# Shaping a minibinder against 4-oxalocrotonate tautomerase

Target, 4-oxalocrotonate tautomerase from Betaproteobacteria: MPMLNLELATAPSAPLARTLAATLRTLTAERLGKRPELTAVSLRFVDPAHWFVDGQSLTELGRPAALLVLRITEGSNTPEAIAAYLAAVHEALRAQLPDLHPVSYTVVDGVPASAWGWGGRTQASRRGSSA

Starting binder, 75 residues: SEEEEDEEMLEDFLEDFELFTKEQLEKQYILAKKDFEKYLKRAKKNGENDEKTKKLIRLSKIRLKALEIQKKRKQ

A model of the two together, with the target as the first chain:
Amino acid sequence: MPMLNLELATAPSAPLARTLAATLRTLTAERLGKRPELTAVSLRFVDPAHWFVDGQSLTELGRPAALLVLRITEGSNTPEAIAAYLAAVHEALRAQLPDLHPVSYTVVDGVPASAWGWGGRTQASRRGSSA
Amino acid sequence: SEEEEDEEMLEDFLEDFELFTKEQLEKQYILAKKDFEKYLKRAKKNGENDEKTKKLIRLSKIRLKALEIQKKRKQ
Repeated sequence: MPMLNLELATAPSAPLARTLAATLRTLTAERLGKRPELTAVSLRFVDPAHWFVDGQSLTELGRPAALLVLRITEGSNTPEAIAAYLAAVHEALRAQLPDLHPVSYTVVDGVPASAWGWGGRTQASRRGSSA
Repeated sequence: SEEEEDEEMLEDFLEDFELFTKEQLEKQYILAKKDFEKYLKRAKKNGENDEKTKKLIRLSKIRLKALEIQKKRKQ
């Protein structure tokens, strides 16, 4: 049931967005065991002139960059699974953006089950059905 | 309580895997089993005072239990 926010500092491309959304859905299901049908990916293309690494814009550097924030319920995956996920995401981004800046972040943000959810219900409220 | 937390975690995993295919469940099981064996080995090396590894063992056990339940449901 993950929410993914992807920002890409590169020229807008609908095929690129579609490919990465599909790839991220697959990686998140296969690497972290998250439901594909509840995996949401929101993707934004951001102006490279407004994204800075070491004080230089990505326009000046001539390289794209990315930020992925994955929100999941806290404590649901091991550090080793998260580390493997970060590596897989970075390589998937590089496959689509060969000049990807190495200072591109993937964040796995663990959220308390009572503090987030889908369909107007917390993740915590979806427990207890077995009682 | 710790028991309540384990039950909550089990329910979360059961929901996560509910619509996985038999093939997807098998892949998850292999991954979870590999992690579990890794953490057991680390615990033997590090001893009783490694509370982080103990938590990872618990997580992996509960994840394996959820996968076994869902695999049985797909039989």

The site is built largely from target loops. One runs from Gly33 to Leu38, just after a helix ending in Leu32, and carries the positive charges of Lys34 and Arg35. Another runs from Glu74 to Thr78 and leads into a helix bearing Pro79 and Glu80. The target's Met1, Arg126 and Arg127 extend this surface.

The binder's acidic first helix faces the basic residues, and the loop after it lies over the target's Gly33 to Glu37. Its second and third helices reach both the stretch before Gly33 and the area around Thr78. All complexes here are modeled, and all binding outcomes are predictions rather than measurements.

Each mutant is made from the current lead, the best design so far, beginning with the starting binder. Swaps always refer to binder residues.

## The acidic helix and the loop over Gly33

Glutamate 11 to arginine, aspartate 12 to histidine, arginine 42 to glutamine and leucine 56 to tyrosine, when placed in the current lead, shift predicted binding unfavorably. In the lead, Glu11 and Asp12 lie against the target's Arg127, Asp12 forming a salt bridge, while Arg42 pairs with the target's Glu80. The mutant cannot be placed reliably, but removing these charge pairs and putting arginine beside arginine are plausible costs.

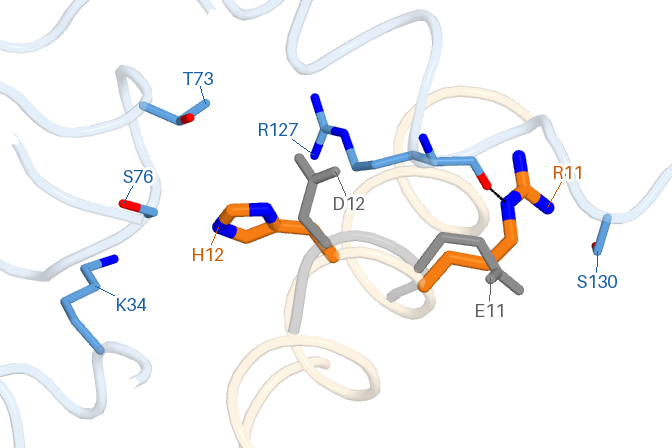
Aspartate 12 to histidine and glutamate 11 to arginine near target Lys34 and Arg127, with old side chains gray, new ones orange and target residues blue. Dashes in these pictures mark polar contacts in a single prediction; the discussion ignores those that don't recur across predictions.

Following glutamate 8 to arginine, glutamate 11 to glutamine, glutamate 15 to lysine and phenylalanine 20 to tyrosine, the complex shows greatly impaired predicted binding. The lead's Glu8 and Glu15 form salt bridges with the target's Arg127 and Arg35, respectively. Reversing their charges probably turns attraction into repulsion, though no dependable structure emerges and the other swaps may contribute.

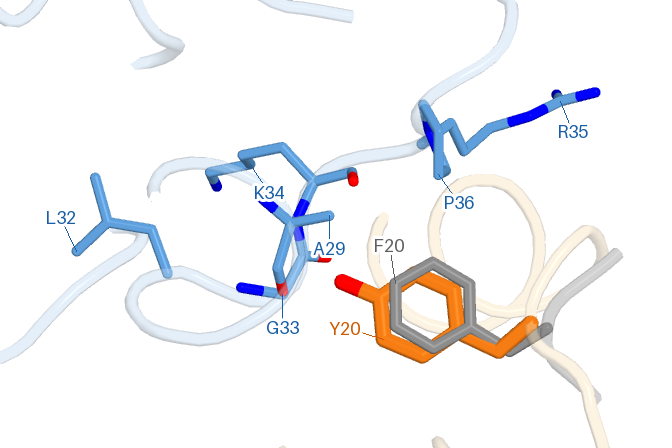
Phenylalanine 20 to tyrosine, overlaid on the earlier pose, beside target Gly33, Lys34 and Pro36.

After phenylalanine 20 to lysine and leucine 56 to methionine, predicted binding is sharply reduced. The lead's Phe20 covers the target's Gly33, Lys34 and Pro36, and its Leu56 rests on the target's Thr78 and Pro79. The mutant's placement is uncertain. Methionine keeps a hydrophobic chain, so the likelier problem is trading a flat ring for a positive charge beside the target's Lys34.

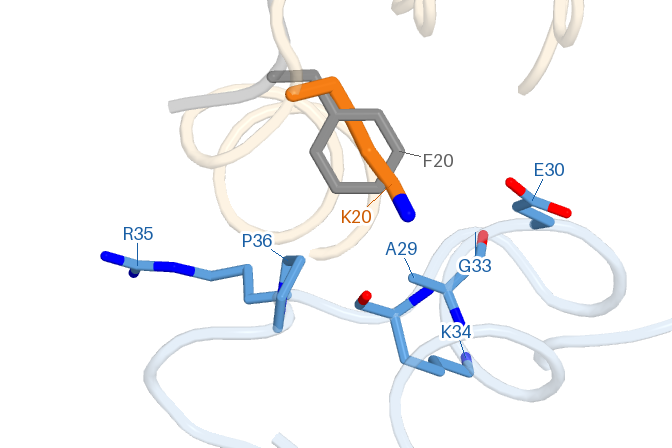
Phenylalanine 20 to lysine, overlaid on the earlier pose, near target Gly33, Lys34 and Arg35.

Glutamate 8 to arginine and phenylalanine 20 to histidine, introduced into the current lead, shift computed binding far in the unfavorable direction. Position 8 again presents a like charge to the target's Arg127, and histidine offers the target's Gly33 loop a smaller, more polar ring. Either could be responsible, and the model gives no trustworthy new contacts.

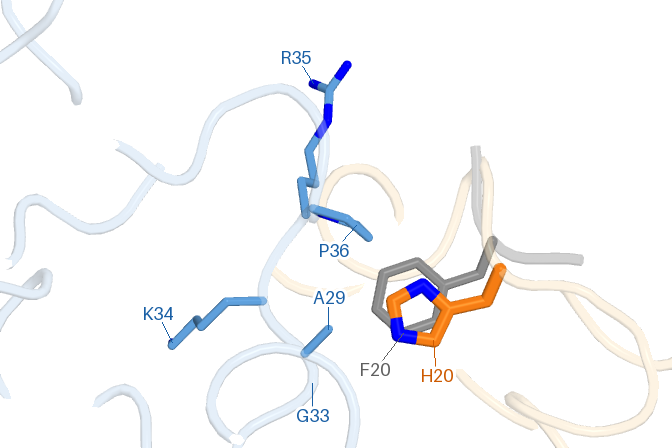
Phenylalanine 20 to histidine beside target Gly33, Lys34 and Pro36.

With phenylalanine 20 to tryptophan and tyrosine 39 to phenylalanine, the modeled complex shows severely impaired binding. Both positions stay aromatic, yet the binder finds no clear placement. Tryptophan may be too bulky over the target's Gly33, while Phe39 lacks the hydroxyl that lets the lead's Tyr39 hydrogen-bond to the target's Thr78 and Glu80.

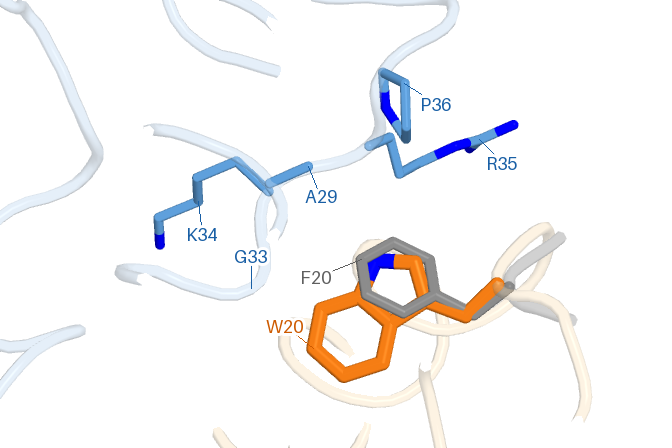
Phenylalanine 20 to tryptophan, overlaid on the earlier pose, near target Ala29, Gly33 and Pro36.

## The target backbone from Ala29 to Gly33

Following phenylalanine 17 to lysine, lysine 38 to serine, leucine 59 to lysine and arginine 63 to histidine, predicted binding is greatly reduced. The lead's Phe17 and Leu59 sit against the target's Gly33 and Thr78, and its Arg63 hydrogen-bonds to the target backbone at Leu32. The new arrangement is unresolved, but charged lysines may suit those packing sites poorly, and histidine may fall short of the backbone.

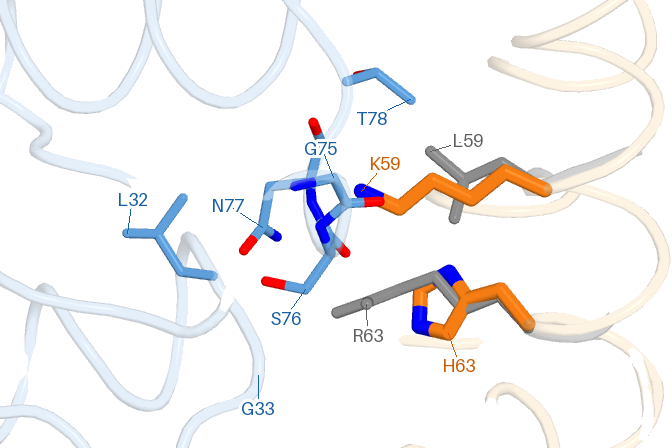
Leucine 59 to lysine and arginine 63 to histidine, overlaid on the earlier pose, near target Leu32, Ser76 and Thr78.

Glutamine 28 to serine and arginine 63 to tyrosine, when placed in the current lead, make predicted binding much worse. Both original side chains hydrogen-bond to target backbone, Gln28 at Ala29 and Glu30, and Arg63 at Leu32. Serine is probably too short and tyrosine too differently shaped to reproduce this, although there is no reliable structure to check. The starting binder remains the lead.

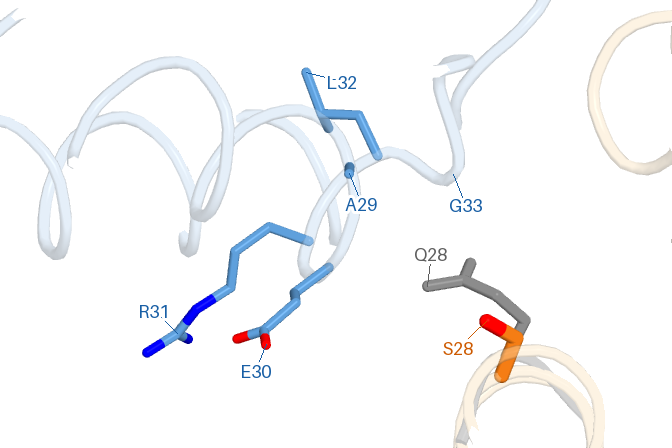
Glutamine 28 to serine, overlaid on the earlier pose, beside target Ala29, Glu30 and Gly33.

## The patch around Met1, Arg35 and Arg127

Following glutamate 11 to phenylalanine and glutamate 15 to tyrosine, the complex shows greatly improved predicted binding. Where Glu11 touches the target's Arg127, Phe11 also reaches Arg126. Tyr15 gives up a salt bridge to the target's Arg35, but lies against Met1, Arg35 and Leu38, with a backbone hydrogen bond to Arg35. Elsewhere, the binder's Gln28 loses its packing against the target's Gly33.

Arginine has a long carbon chain and a flat charged tip, both good partners for aromatic rings, which may explain the gain. Neither swap is tested alone, and both pass into the new lead.

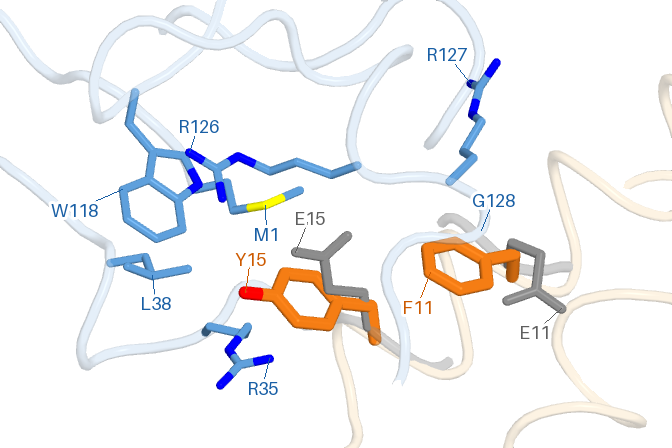
Glutamate 15 to tyrosine and glutamate 11 to phenylalanine among target Met1, Arg35, Leu38, Arg126 and Arg127.

After phenylalanine 11 to glutamate, tyrosine 15 to glutamate, phenylalanine 20 to tyrosine and tyrosine 39 to phenylalanine, computed binding is sharply reduced. This mutant, which has no convincing placement, removes the rings just added against the target's arginines. It also adds a hydroxyl at position 20 and deletes the hydrogen-bonding one at 39, so the reversions may not account for the whole loss.

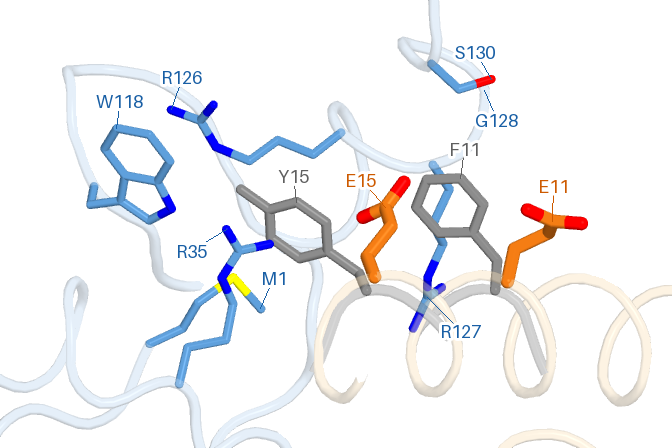
Tyrosine 15 to glutamate and phenylalanine 11 to glutamate, overlaid on the earlier pose, near target Met1, Arg35 and Arg127.

## The loops at Gly33 and Ser76

Phenylalanine 17 to tyrosine and leucine 59 to proline, put into the current lead, cause a large unfavorable shift in predicted binding. Tyr17 still rests on the target's Gly33, but Pro59 loses leucine's contact with the target's Thr78. The binder's Arg63 also loses its bond to the target backbone at Leu32. Proline interrupts helical hydrogen bonding, so distortion of the third helix is a reasonable inference.

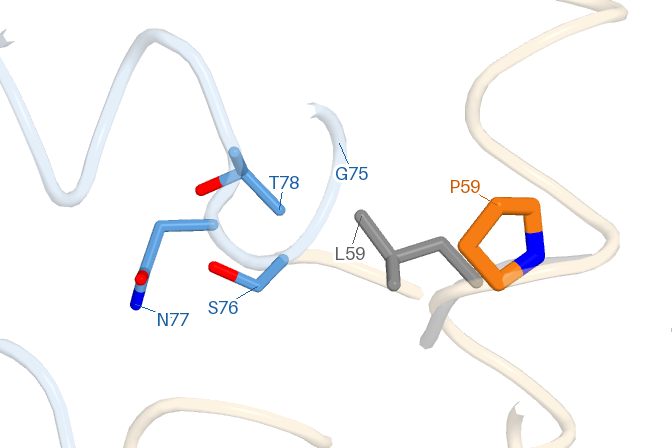
Leucine 59 to proline beside target Gly75 to Thr78.

With glutamate 18 to glutamine, leucine 19 to alanine, phenylalanine 20 to leucine and leucine 59 to phenylalanine, the modeled complex shows much poorer binding. Gln18 touches the target's Arg35 without the former salt bridge, Ala19 only grazes the target's Arg35 and Glu37, and Leu20 keeps the target's Gly33 while exchanging Lys34 for Pro36. Phe59 spreads across the target's Ser76 to Thr78.

Other binder residues adjust: Tyr15 gains a hydrogen bond to the target's Trp118, but Tyr15, Gln28 and Asp35 lose theirs to the target's Arg35, Ala29 and Thr78, respectively. The new contacts apparently fail to offset the losses.

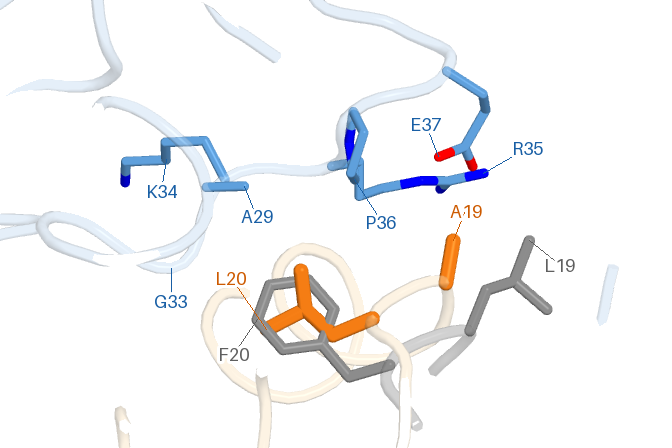
Phenylalanine 20 to leucine and leucine 19 to alanine along target Gly33 to Glu37.

Following glutamate 8 to aspartate and leucine 59 to histidine, predicted binding is enhanced. Asp8 preserves the salt bridge to the target's Arg127. His59 keeps leucine's contact with the target's Thr78, adds Asn77, and hydrogen-bonds to the backbone of Gly75 and Ser76. A polar ring satisfying loop backbone is the likelier source of the gain, though it is not isolated. Both swaps enter the lead, despite lost contacts from the binder's Asp35, Lys38 and Leu56 to the target's Thr78, Glu80 and Pro79.

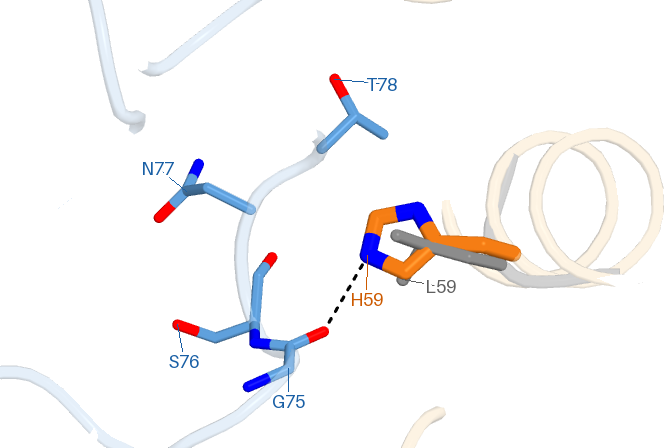
Leucine 59 to histidine beside target Gly75, Ser76, Asn77 and Thr78.

Methionine 9 to phenylalanine and isoleucine 30 to glutamate, when placed in the current lead, leave predicted binding about where it is. Unlike methionine, Phe9 settles on the target's Gly75, while binder position 30 makes no lasting contact either way. The binder's His59 slips off the target's Thr78, perhaps offsetting the addition. Neither swap is kept from this mutant.

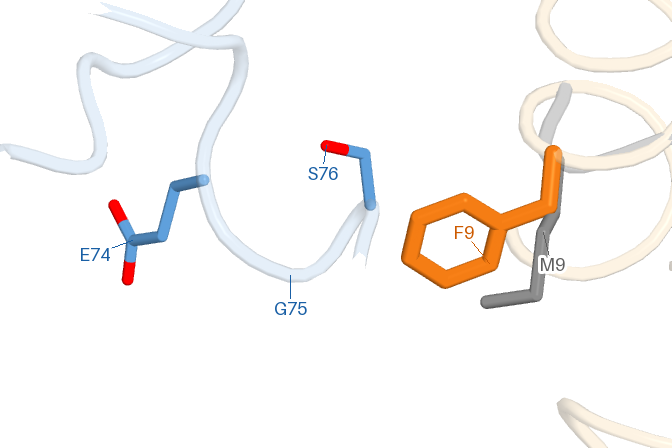
Methionine 9 to phenylalanine near target Glu74, Gly75 and Ser76.

Following aspartate 16 to threonine, glutamate 18 to aspartate, glutamine 28 to asparagine and histidine 59 to phenylalanine, the complex shows greatly impaired computed binding. Its geometry is uncertain, but threonine cannot keep the salt bridge to the target's Lys34, nor phenylalanine the side-chain hydrogen bonds to the target's Gly75 and Ser76. The shortened side chains at 18 and 28 may also miss their partners.

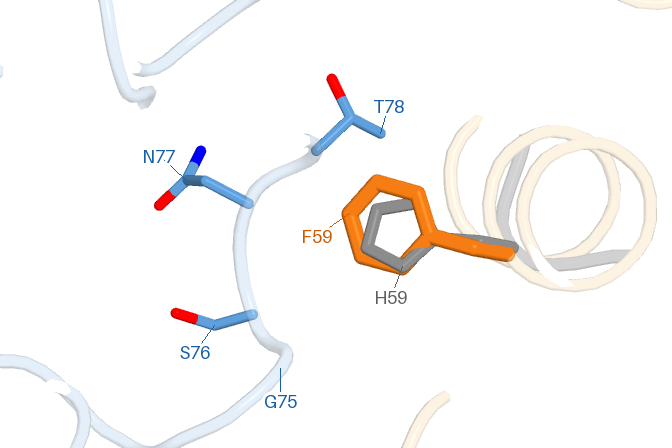
Histidine 59 to phenylalanine, overlaid on the earlier pose, beside target Gly75 to Thr78.

After leucine 19 to phenylalanine, glutamine 28 to glutamate, arginine 42 to valine and histidine 59 to asparagine, predicted binding is heavily reduced. No credible arrangement emerges, so the reasons are inferred. Glutamate lacks the amide donor that Gln28 offers the target backbone and brings negative charge near the target's Glu30. Valine, meanwhile, removes the salt bridge to the target's Glu80.

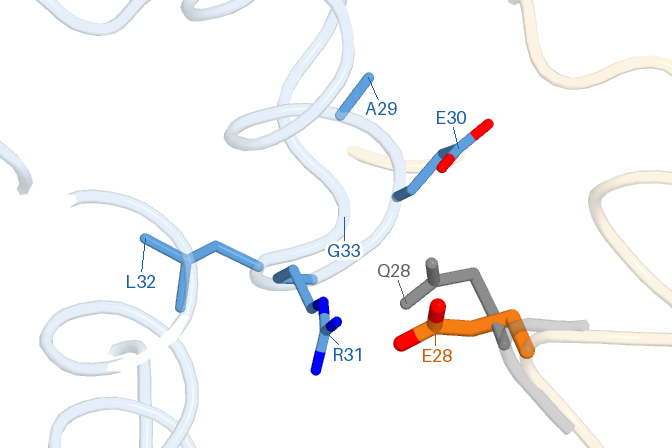
Glutamine 28 to glutamate, overlaid on the earlier pose, near target Ala29, Glu30 and Arg31.

## The first helix and the interface rim

Phenylalanine 11 to leucine and tyrosine 15 to glycine, introduced into the current lead, shift predicted binding steeply downward. The lead's rings cover the target's Met1, Arg35, Leu38, Arg126, Arg127 and Ser130. Leucine has no aromatic face, and glycine removes a side chain altogether and may loosen the helix. The mutant cannot be positioned with confidence, but the result fits an important role for this pair.

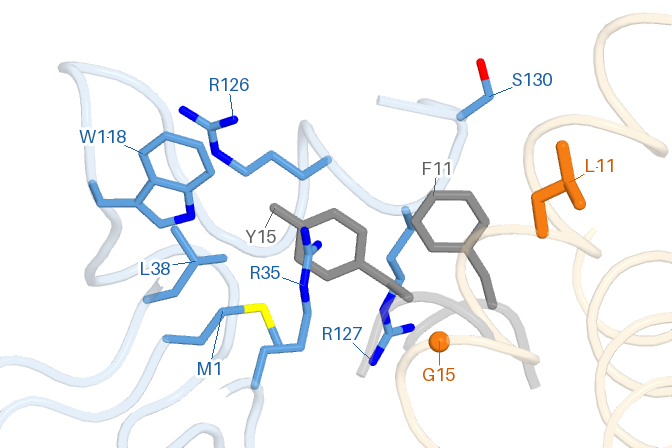
Tyrosine 15 to glycine and phenylalanine 11 to leucine near target Met1, Arg35, Arg126 and Arg127.

With phenylalanine 13 to asparagine, tyrosine 15 to aspartate, glutamate 18 to isoleucine and lysine 27 to glutamine, the modeled complex shows far weaker binding. The swaps remove rings lying on the target's Ser76 and around its Met1, along with salt bridges to its Arg35 and Glu30. With so much changed and no dependable structure, no single cause stands out.

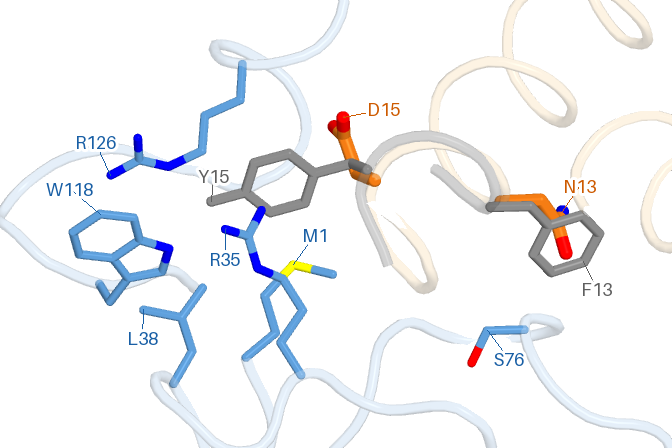
Tyrosine 15 to aspartate and phenylalanine 13 to asparagine, overlaid on the earlier pose, near target Met1, Arg35 and Ser76.

Following methionine 9 to phenylalanine, lysine 27 to threonine, lysine 38 to isoleucine and serine 60 to threonine, predicted binding is enhanced. Phe9 again meets the target's Gly75, and His59 again leaves the target's Thr78. Thr27 gives up the salt bridge to the target's Glu30, Ile38 makes no stable contact, and Thr60 only brushes the target's Thr78.

Elsewhere, the binder's Gln28 regains packing on the target's Gly33, and its Asp35 regains a hydrogen bond to the target's Thr78. Since the earlier Phe9 mutant shows no clear gain, the accompanying swaps may help indirectly, though their own contacts do not explain how. All four are carried forward.

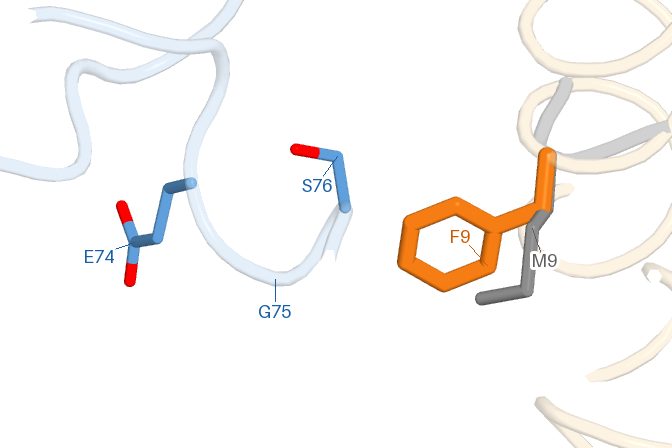
Methionine 9 to phenylalanine beside target Glu74, Gly75 and Ser76.

## The whole interface

This last mutant is the best design overall, with a confidently modeled interface and far better predicted binding than the starting binder.

Final sequence: SEEEEDEDFLFDFLYDFELFTKEQLETQYILAKKDFEIYLKRAKKNGENDEKTKKLIRHTKIRLKALEIQKKRKQ

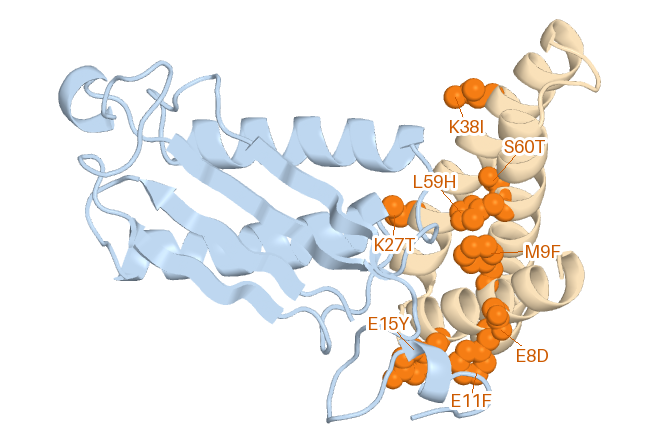
The final complex, with the target pale blue, the binder pale orange and side chains that differ from the start as orange spheres.

The predictions favor a binder that meets the target's basic patch with both rings and acids. Phe11 and Tyr15 together give the largest gain, while Asp8 and Asp12 pair with the target's Arg127, Asp16 with its Lys34 and Glu18 with its Arg35. Flat rings also cover the target's loops: binder Phe17 and Phe20 over Gly33, and Phe9 and Phe13 over Gly75 and Ser76.

For accessible target backbone, the models favor polar side chains of suitable reach, namely Gln28, His59 and Arg63. The binder's Asp35, Tyr39 and Arg42 supply hydrogen bonds and a salt bridge around the target's Thr78 and Glu80, with Leu56 packing alongside.

The predictions disfavor positive charges facing the target's arginines, proline in the third helix, small residues at 15, and shortening or removing the donors at 28, 39 and 63. Every mutant replacing Phe20 also fares far worse, even with another aromatic. Because all swaps are tested in combination, these preferences are inferences from recurring patterns and modeled contacts.